# Design review: a minibinder for a Pneumocystis deaminase-domain protein

The binder covers a patch of helices and adjoining loops on a CMP/dCMP-type deaminase domain-containing protein from Pneumocystis. This surface combines isoleucines and a tyrosine with basic side chains and accessible backbone groups. All structures and binding effects here are computed rather than measured, and may be mistaken.

Target sequence: MNQQTDEYFMKEAIKEANKCTPTKKAFCVGAVIVKNGKIESRGFSRELPNNTHAEECALMKLPDIKIAISAEMYTTMEPCSIRLSGKLPCVNRIIYSGIKRVVFGVKEPNTFVKCTGMSTLRKHGIEVKFIQKMEKECLNIAQQGHS

Starting binder, 86 residues: NEMEKVAQLRLKMNKLMKLHEEVKNSPEFKKKEKEYKARLDKIQDLHVKMYYSMDGDGMTPEEMDNLLKLINELIDEFEKILKKLQ

The two are predicted to dock like this:
Amino acid sequence: MNQQTDEYFMKEAIKEANKCTPTKKAFCVGAVIVKNGKIESRGFSRELPNNTHAEECALMKLPDIKIAISAEMYTTMEPCSIRLSGKLPCVNRIIYSGIKRVVFGVKEPNTFVKCTGMSTLRKHGIEVKFIQKMEKECLNIAQQGHS
Amino acid sequence: NEMEKVAQLRLKMNKLMKLHEEVKNSPEFKKKEKEYKARLDKIQDLHVKMYYSMDGDGMTPEEMDNLLKLINELIDEFEKILKKLQ
Repeated sequence: MNQQTDEYFMKEAIKEANKCTPTKKAFCVGAVIVKNGKIESRGFSRELPNNTHAEECALMKLPDIKIAISAEMYTTMEPCSIRLSGKLPCVNRIIYSGIKRVVFGVKEPNTFVKCTGMSTLRKHGIEVKFIQKMEKECLNIAQQGHS
Repeated sequence: NEMEKVAQLRLKMNKLMKLHEEVKNSPEFKKKEKEYKARLDKIQDLHVKMYYSMDGDGMTPEEMDNLLKLINELIDEFEKILKKLQ
């Protein structure tokens, strides 16, 4: 996927992140799932009950989970590899789904939980891309309500 | 461990789906189309079972090995078809 296409879908994930209700104890994150150049689902932090992450919301909102096989995920923040709640981390859900590639906008800043999401995804054969030029925007949105 | 086996299954599933797209319109595929579609449907159904079981008991090692075997067998057949097209 070329840089211009990845930037387009990251902007769509940013639109989702802007839907979050800001809070001091969590990031505002948005995600989209793309298959064959088409957005198949979208999600944002805490959109669904039980403190769901954007990535989990996007997966849950797919009309058929088979769509995730060989799909791509764009998320504004590095997926979490550790959950304090004891729920399965988002990286595990992504690995189980069949998603082949994850593009993210900002590394998790280790404010709440130390996260190794990028390395965990790569260890399990998922292609990972960081769009550094969009990092500042993704970080500012994620930290809404922290100040 | 289960996550490493799931990762192997994920990689193989992605390869199978790519191969399917490459061979599905070939004469060789169409000669066995009903059989191949049934095998693909079963593989995808088992993938769905694996996905939704991750928050519970999961798939047994035997179930995961069977899924991997079904995937690898079909990959091998599709690779043979693709080689003839090239």

The binder's first helix lays M3 and V6 against target I95 and Y96, while its R10 and N14 reach the target's loops. Its second helix covers target I65, K66, I69 and Y96 with H47, V48, Y51 and their neighbours. Binder D45 and D55 form salt bridges with target K66 and R93, respectively. This design is the initial running best.

## N14->D and M54->L

The candidate combining N14->D and M54->L scores far below the running best. Binder N14 hydrogen-bonds to target S70, and binder M54 rests against target L88, R93 and Y96. The mutated binder cannot be placed reliably, so its contacts are unknown, and this pair alone cannot apportion the loss.

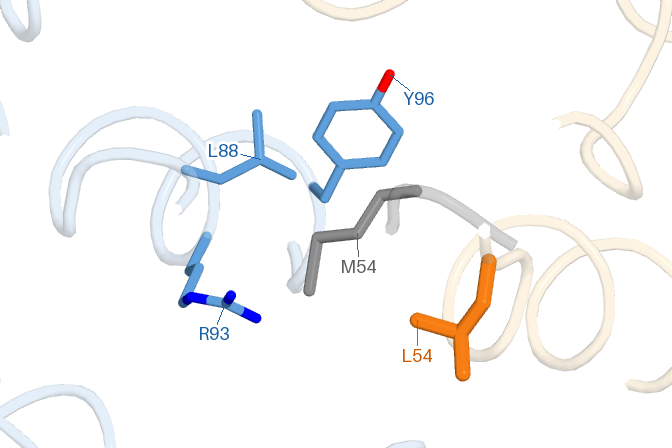
M54->L, overlaid on the earlier pose, with the old side chain gray, the new one orange and target L88, R93 and Y96 blue. Throughout, dashed lines are the polar contacts of just the one model drawn; a bond that most other predictions lack is treated as absent in the text.

## Y51->W

Y51->W is predicted to diminish binding sharply. The second-helix tyrosine spans target I65, Y96 and S97, linking two helical parts of the site. Tryptophan yields no dependable model of the complex; although still aromatic, its larger ring may not fit this space.

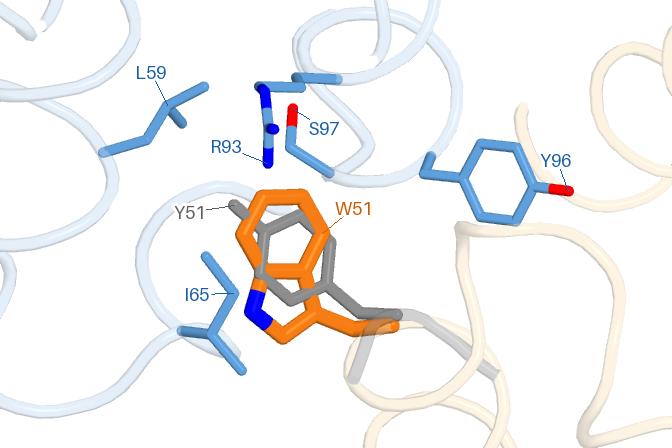
Y51->W beside target I65, Y96 and S97.

## H47->L

With H47->L, the candidate scores far below the running best. Histidine lies against target I69 and hydrogen-bonds to the backbone of target S97. Leucine could suit the isoleucine, but its side chain cannot make that bond, which may be why no convincing bound arrangement emerges.

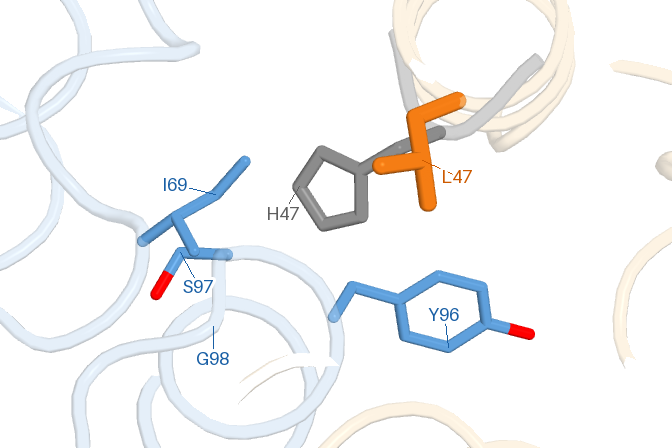
H47->L, overlaid on the earlier pose, near target I69, S97 and G98.

## A7->K and N14->E

Together, A7->K and N14->E are predicted to diminish binding greatly. These first-helix mutations put longer, charged side chains where alanine meets target H124 and asparagine bonds to target S70. The binder's placement becomes uncertain, and either mutation or both could be responsible.

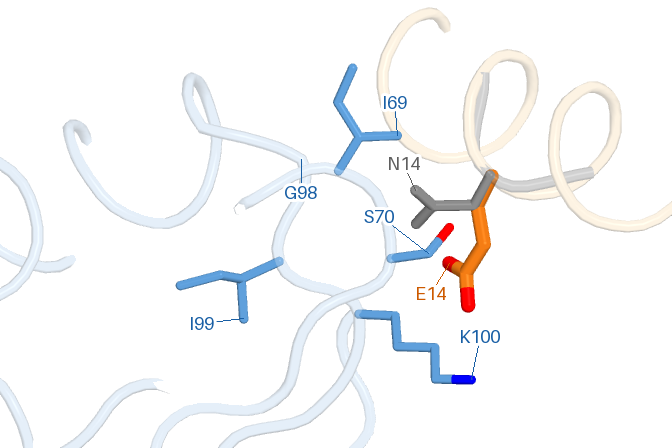
N14->E, overlaid on the earlier pose, near target S70, G98 and K100.

## E4->R

The E4->R candidate scores below the running best. Neither glutamate nor arginine keeps a consistent contact with the target from this first-helix position. The charge reversal might act at a distance, but the contacts do not explain the result.

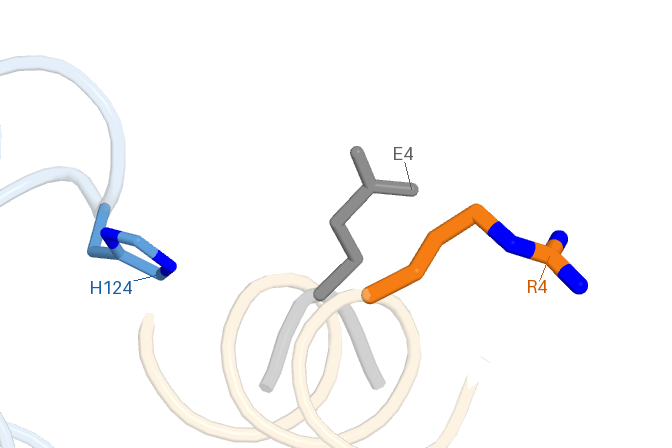
E4->R with target H124.

## R10->M

R10->M scores far below the running best. Arginine reaches from the first helix to target I95, G98, G125 and I126, and hydrogen-bonds to the target backbone at I99, H124 and G125. Methionine retains only the G98 contact. Binder V6 also leaves target I95, and binder M50 leaves target Y96, suggesting that arginine helps seat this version of the binder.

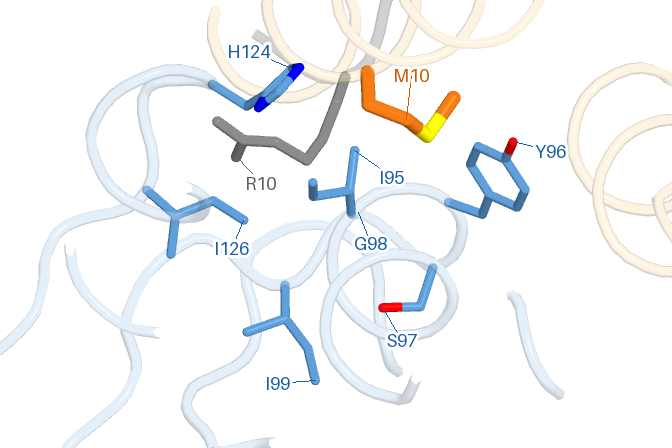
R10->M among target I95, G98, I99, H124 and I126.

## A7->S

A7->S is predicted to boost binding, and the candidate becomes the running best. Serine preserves alanine's contact with target H124 and adds a hydrogen bond to that residue's backbone. A hydroxyl probably suits this spot because it supplies a polar partner with little extra bulk.

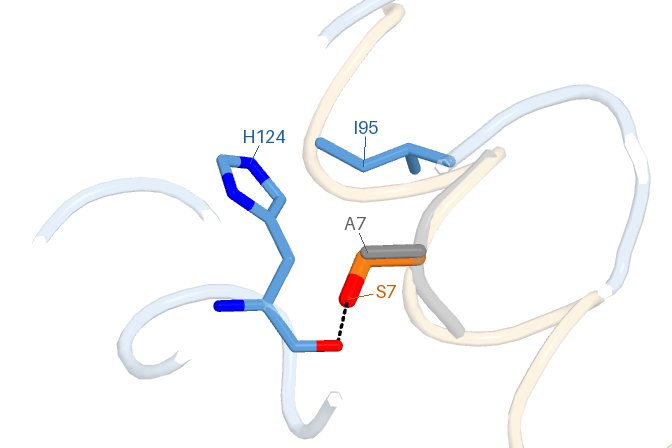
A7->S beside target I95 and H124.

## S7->K

S7->K scores below the running best, so serine stays. Lysine touches target K123 and H124, and the backbone hydrogen bond moves from H124 to K123. Binder M3 trades target N92 for H124 and binder Q44 gains target I69, but binder V6 and R10 lose target I95 and G98, respectively. The longer side chain appears to disturb how the first helix sits.

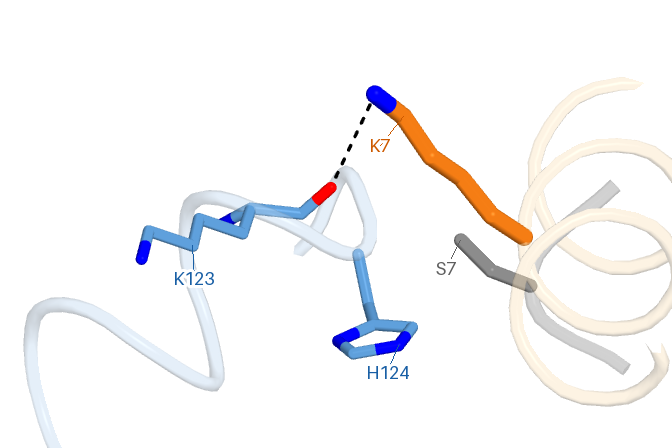
S7->K beside target K123 and H124.

## R10->H

R10->H leaves predicted binding about unchanged and is not carried forward. Histidine stays against target G98 and I126 but lacks arginine's backbone hydrogen bonds. Binder N14 and H47 also lose their bonds to the target backbone, although H47 gains packing against target S97. Arginine's bonds thus seem dispensable here, perhaps because histidine keeps the I126 contact that methionine loses.

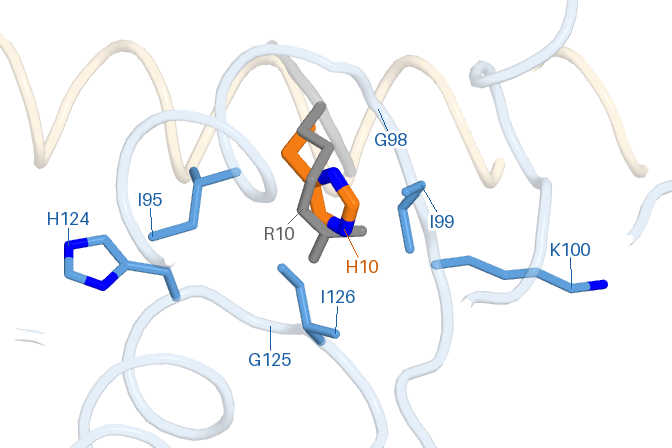
R10->H near target G98, H124, G125 and I126.

## R10->D

A large drop in predicted binding follows R10->D. Arginine's bonds to the backbone of target I99, H124 and G125 give way to an interface too uncertain to describe. Aspartate is short and negatively charged, plausibly a poor match for backbone carbonyls flanked by isoleucines.

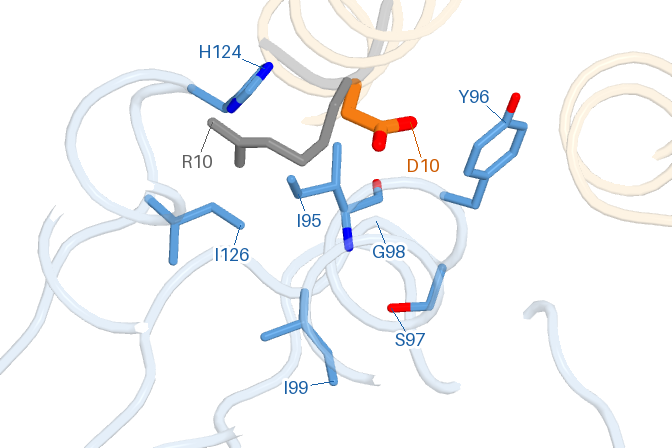
R10->D, overlaid on the earlier pose, near target I95, I99, H124 and I126.

## Y51->A

The Y51->A candidate scores far below the running best. Alanine removes the ring that covers target I65, Y96 and S97, and the binder finds no well-defined position. Since tryptophan also fares badly, this site seems to call for something close to tyrosine's size and shape.

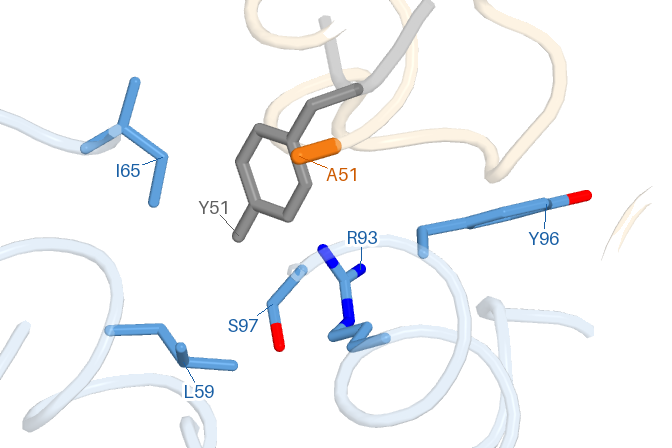
Y51->A beside target I65, Y96 and S97.

## N14->D

On its own, N14->D is predicted to diminish binding severely. Asparagine hydrogen-bonds to target S70, including its backbone, whereas aspartate gives no trustworthy complex. The two are nearly the same size, so the likely cause is the added charge or the loss of the amide's hydrogen-bond donor. That reading also fits both earlier pairs with an acid here.

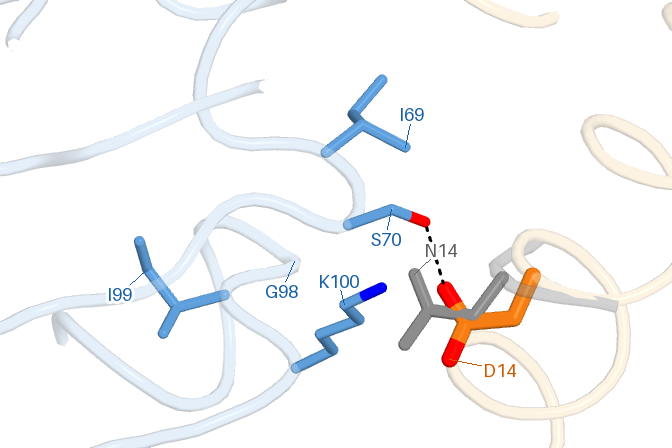
N14->D near target I69, S70 and G98.

## E2->W

E2->W scores far below the running best. Glutamate, at the start of the first helix, hydrogen-bonds to target Y96, which tryptophan only grazes. Despite some new packing elsewhere, binder V6 loses target I95, and binder N14 and H47 lose their backbone bonds to target S70 and S97. This edge of Y96 may prefer a polar partner to a bulky ring.

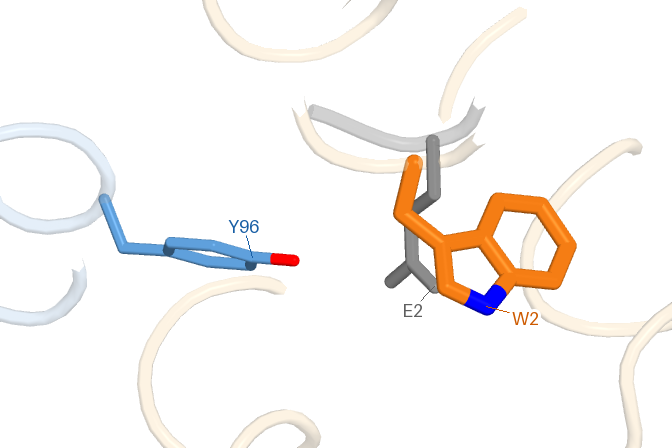
E2->W beside target Y96.

## V48->I

V48->I is predicted to diminish binding steeply. Valine, on the second helix, contacts target I65 and K66. Isoleucine keeps only I65, and the salt bridge from binder D45 to target K66 disappears. Even one extra carbon may be enough to displace the lysine in this close fit.

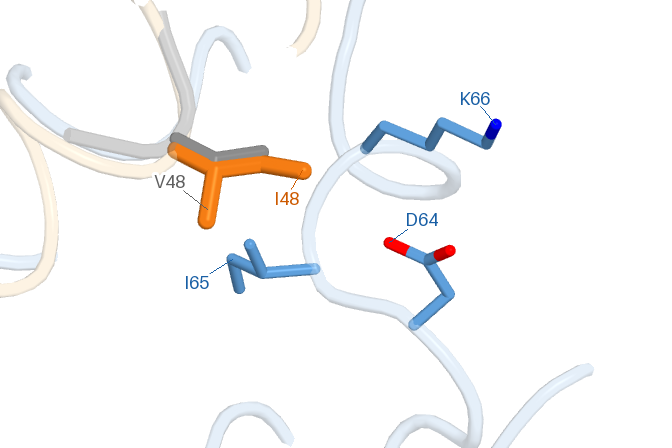
V48->I beside target D64, I65 and K66.

## R10->Y and M54->E

The pairing of R10->Y with M54->E scores far below the running best. A rigid ring replaces the arginine that reaches the target backbone, and a carboxylate replaces the methionine lying on target L88, R93 and Y96. Either could be costly, but with no reliable bound structure and neither mutation tested alone, the cause stays open.

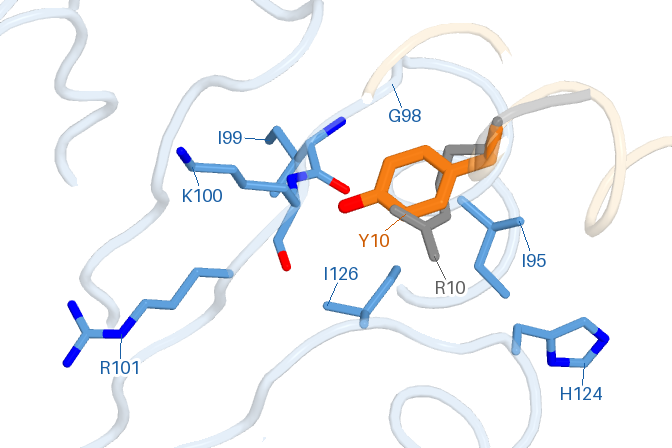
R10->Y, overlaid on the earlier pose, near target I95, G98, I99 and I126.

## M17->S

M17->S is predicted to diminish binding by a wide margin. In the running best, this first-helix methionine leans on target I69, while serine merely brushes target S70. The short, polar replacement probably leaves part of the isoleucine's hydrophobic surface uncovered.

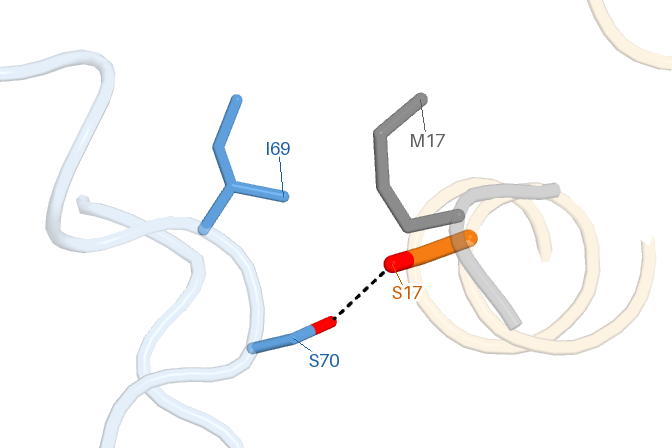
M17->S near target I69 and S70.

## H47->Y

H47->Y scores above the running best and is carried forward alongside A7->S. Tyrosine keeps the contact with target I69, adds target G98, and hydrogen-bonds to the target backbone at Y96 instead of S97. Taken with the leucine result, this suggests that the position favors a ring able to both pack and hydrogen-bond.

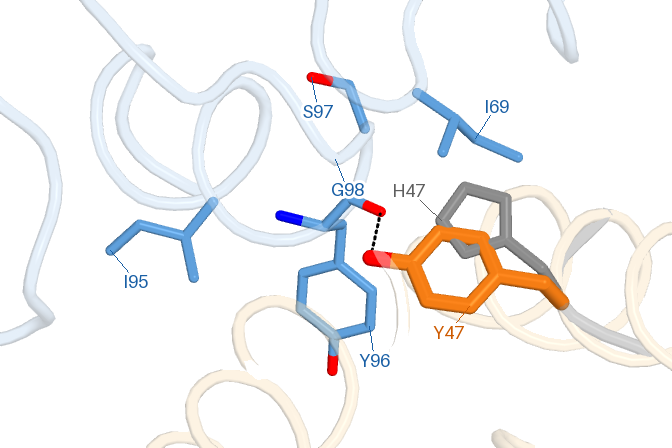
H47->Y among target I69, Y96, S97 and G98.

## R10->M and Q44->L

R10->M and Q44->L together are predicted to boost binding, and both enter the running best. Methionine again touches only target G98, while leucine, like the glutamine it replaces, lies against target K66. Binder Y47 gains packing on target I65 and K66 and exchanges its backbone bond at target Y96 for one at I65. Binder S7 loses its bond to target H124, and binder D45 its salt bridge.

Better hydrophobic packing along the second helix may outweigh these polar losses. However, R10->M alone scores far lower in the starting design, and Q44->L is never isolated, so the gain cannot be assigned to either and may depend on binder S7 or Y47.

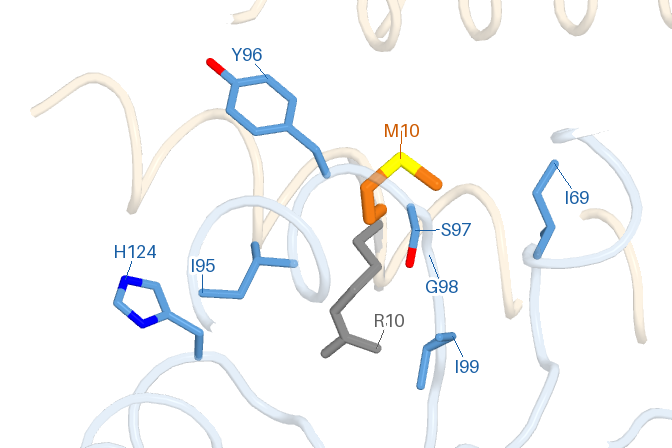
R10->M near target I69, I95, G98 and H124.

## The design with A7->S, R10->M, Q44->L and H47->Y

The overall best carries these four mutations. It scores far above the starting design, and its interface is modelled with confidence.

Final sequence: NEMEKVSQLMLKMNKLMKLHEEVKNSPEFKKKEKEYKARLDKILDLYVKMYYSMDGDGMTPEEMDNLLKLINELIDEFEKILKKLQ

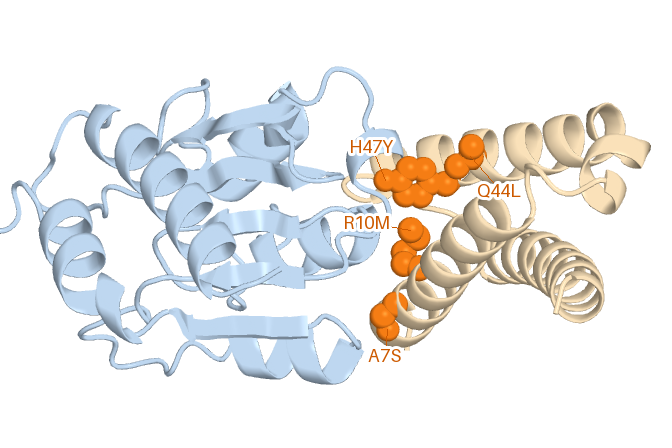
The whole final complex, with the target pale blue, the binder pale orange and the side chains changed from the start as orange spheres.

## What this target wants from a binder

The predictions favor close hydrophobic coverage of target I65, I69, I95 and Y96. Binder Y47 and Y51 are central, supported by M3, V6, M13, V48, M50, Y52 and M54. Tyrosine is the best residue tried at both central positions, and in the final model Y47 also bonds to the backbone of target I65 and S97. Binder position 48 prefers valine to isoleucine, and position 17 prefers methionine to serine.

Around that core, the models favor specific polar partners: binder N14 for target S70, binder E2 for target Y96, and a small serine at binder position 7 beside target H124. Binder D55 retains its salt bridge with target R93, though its value is untested. Binder position 10 depends on context: arginine and histidine score alike, while methionine is favored only in the design that also has S7, L44 and Y47.

In the binder, the predictions argue against acids at positions 10 and 14, tryptophan at 2 or 51, alanine at 51, leucine at 47 and, less strongly, lysine at 7 or arginine at 4.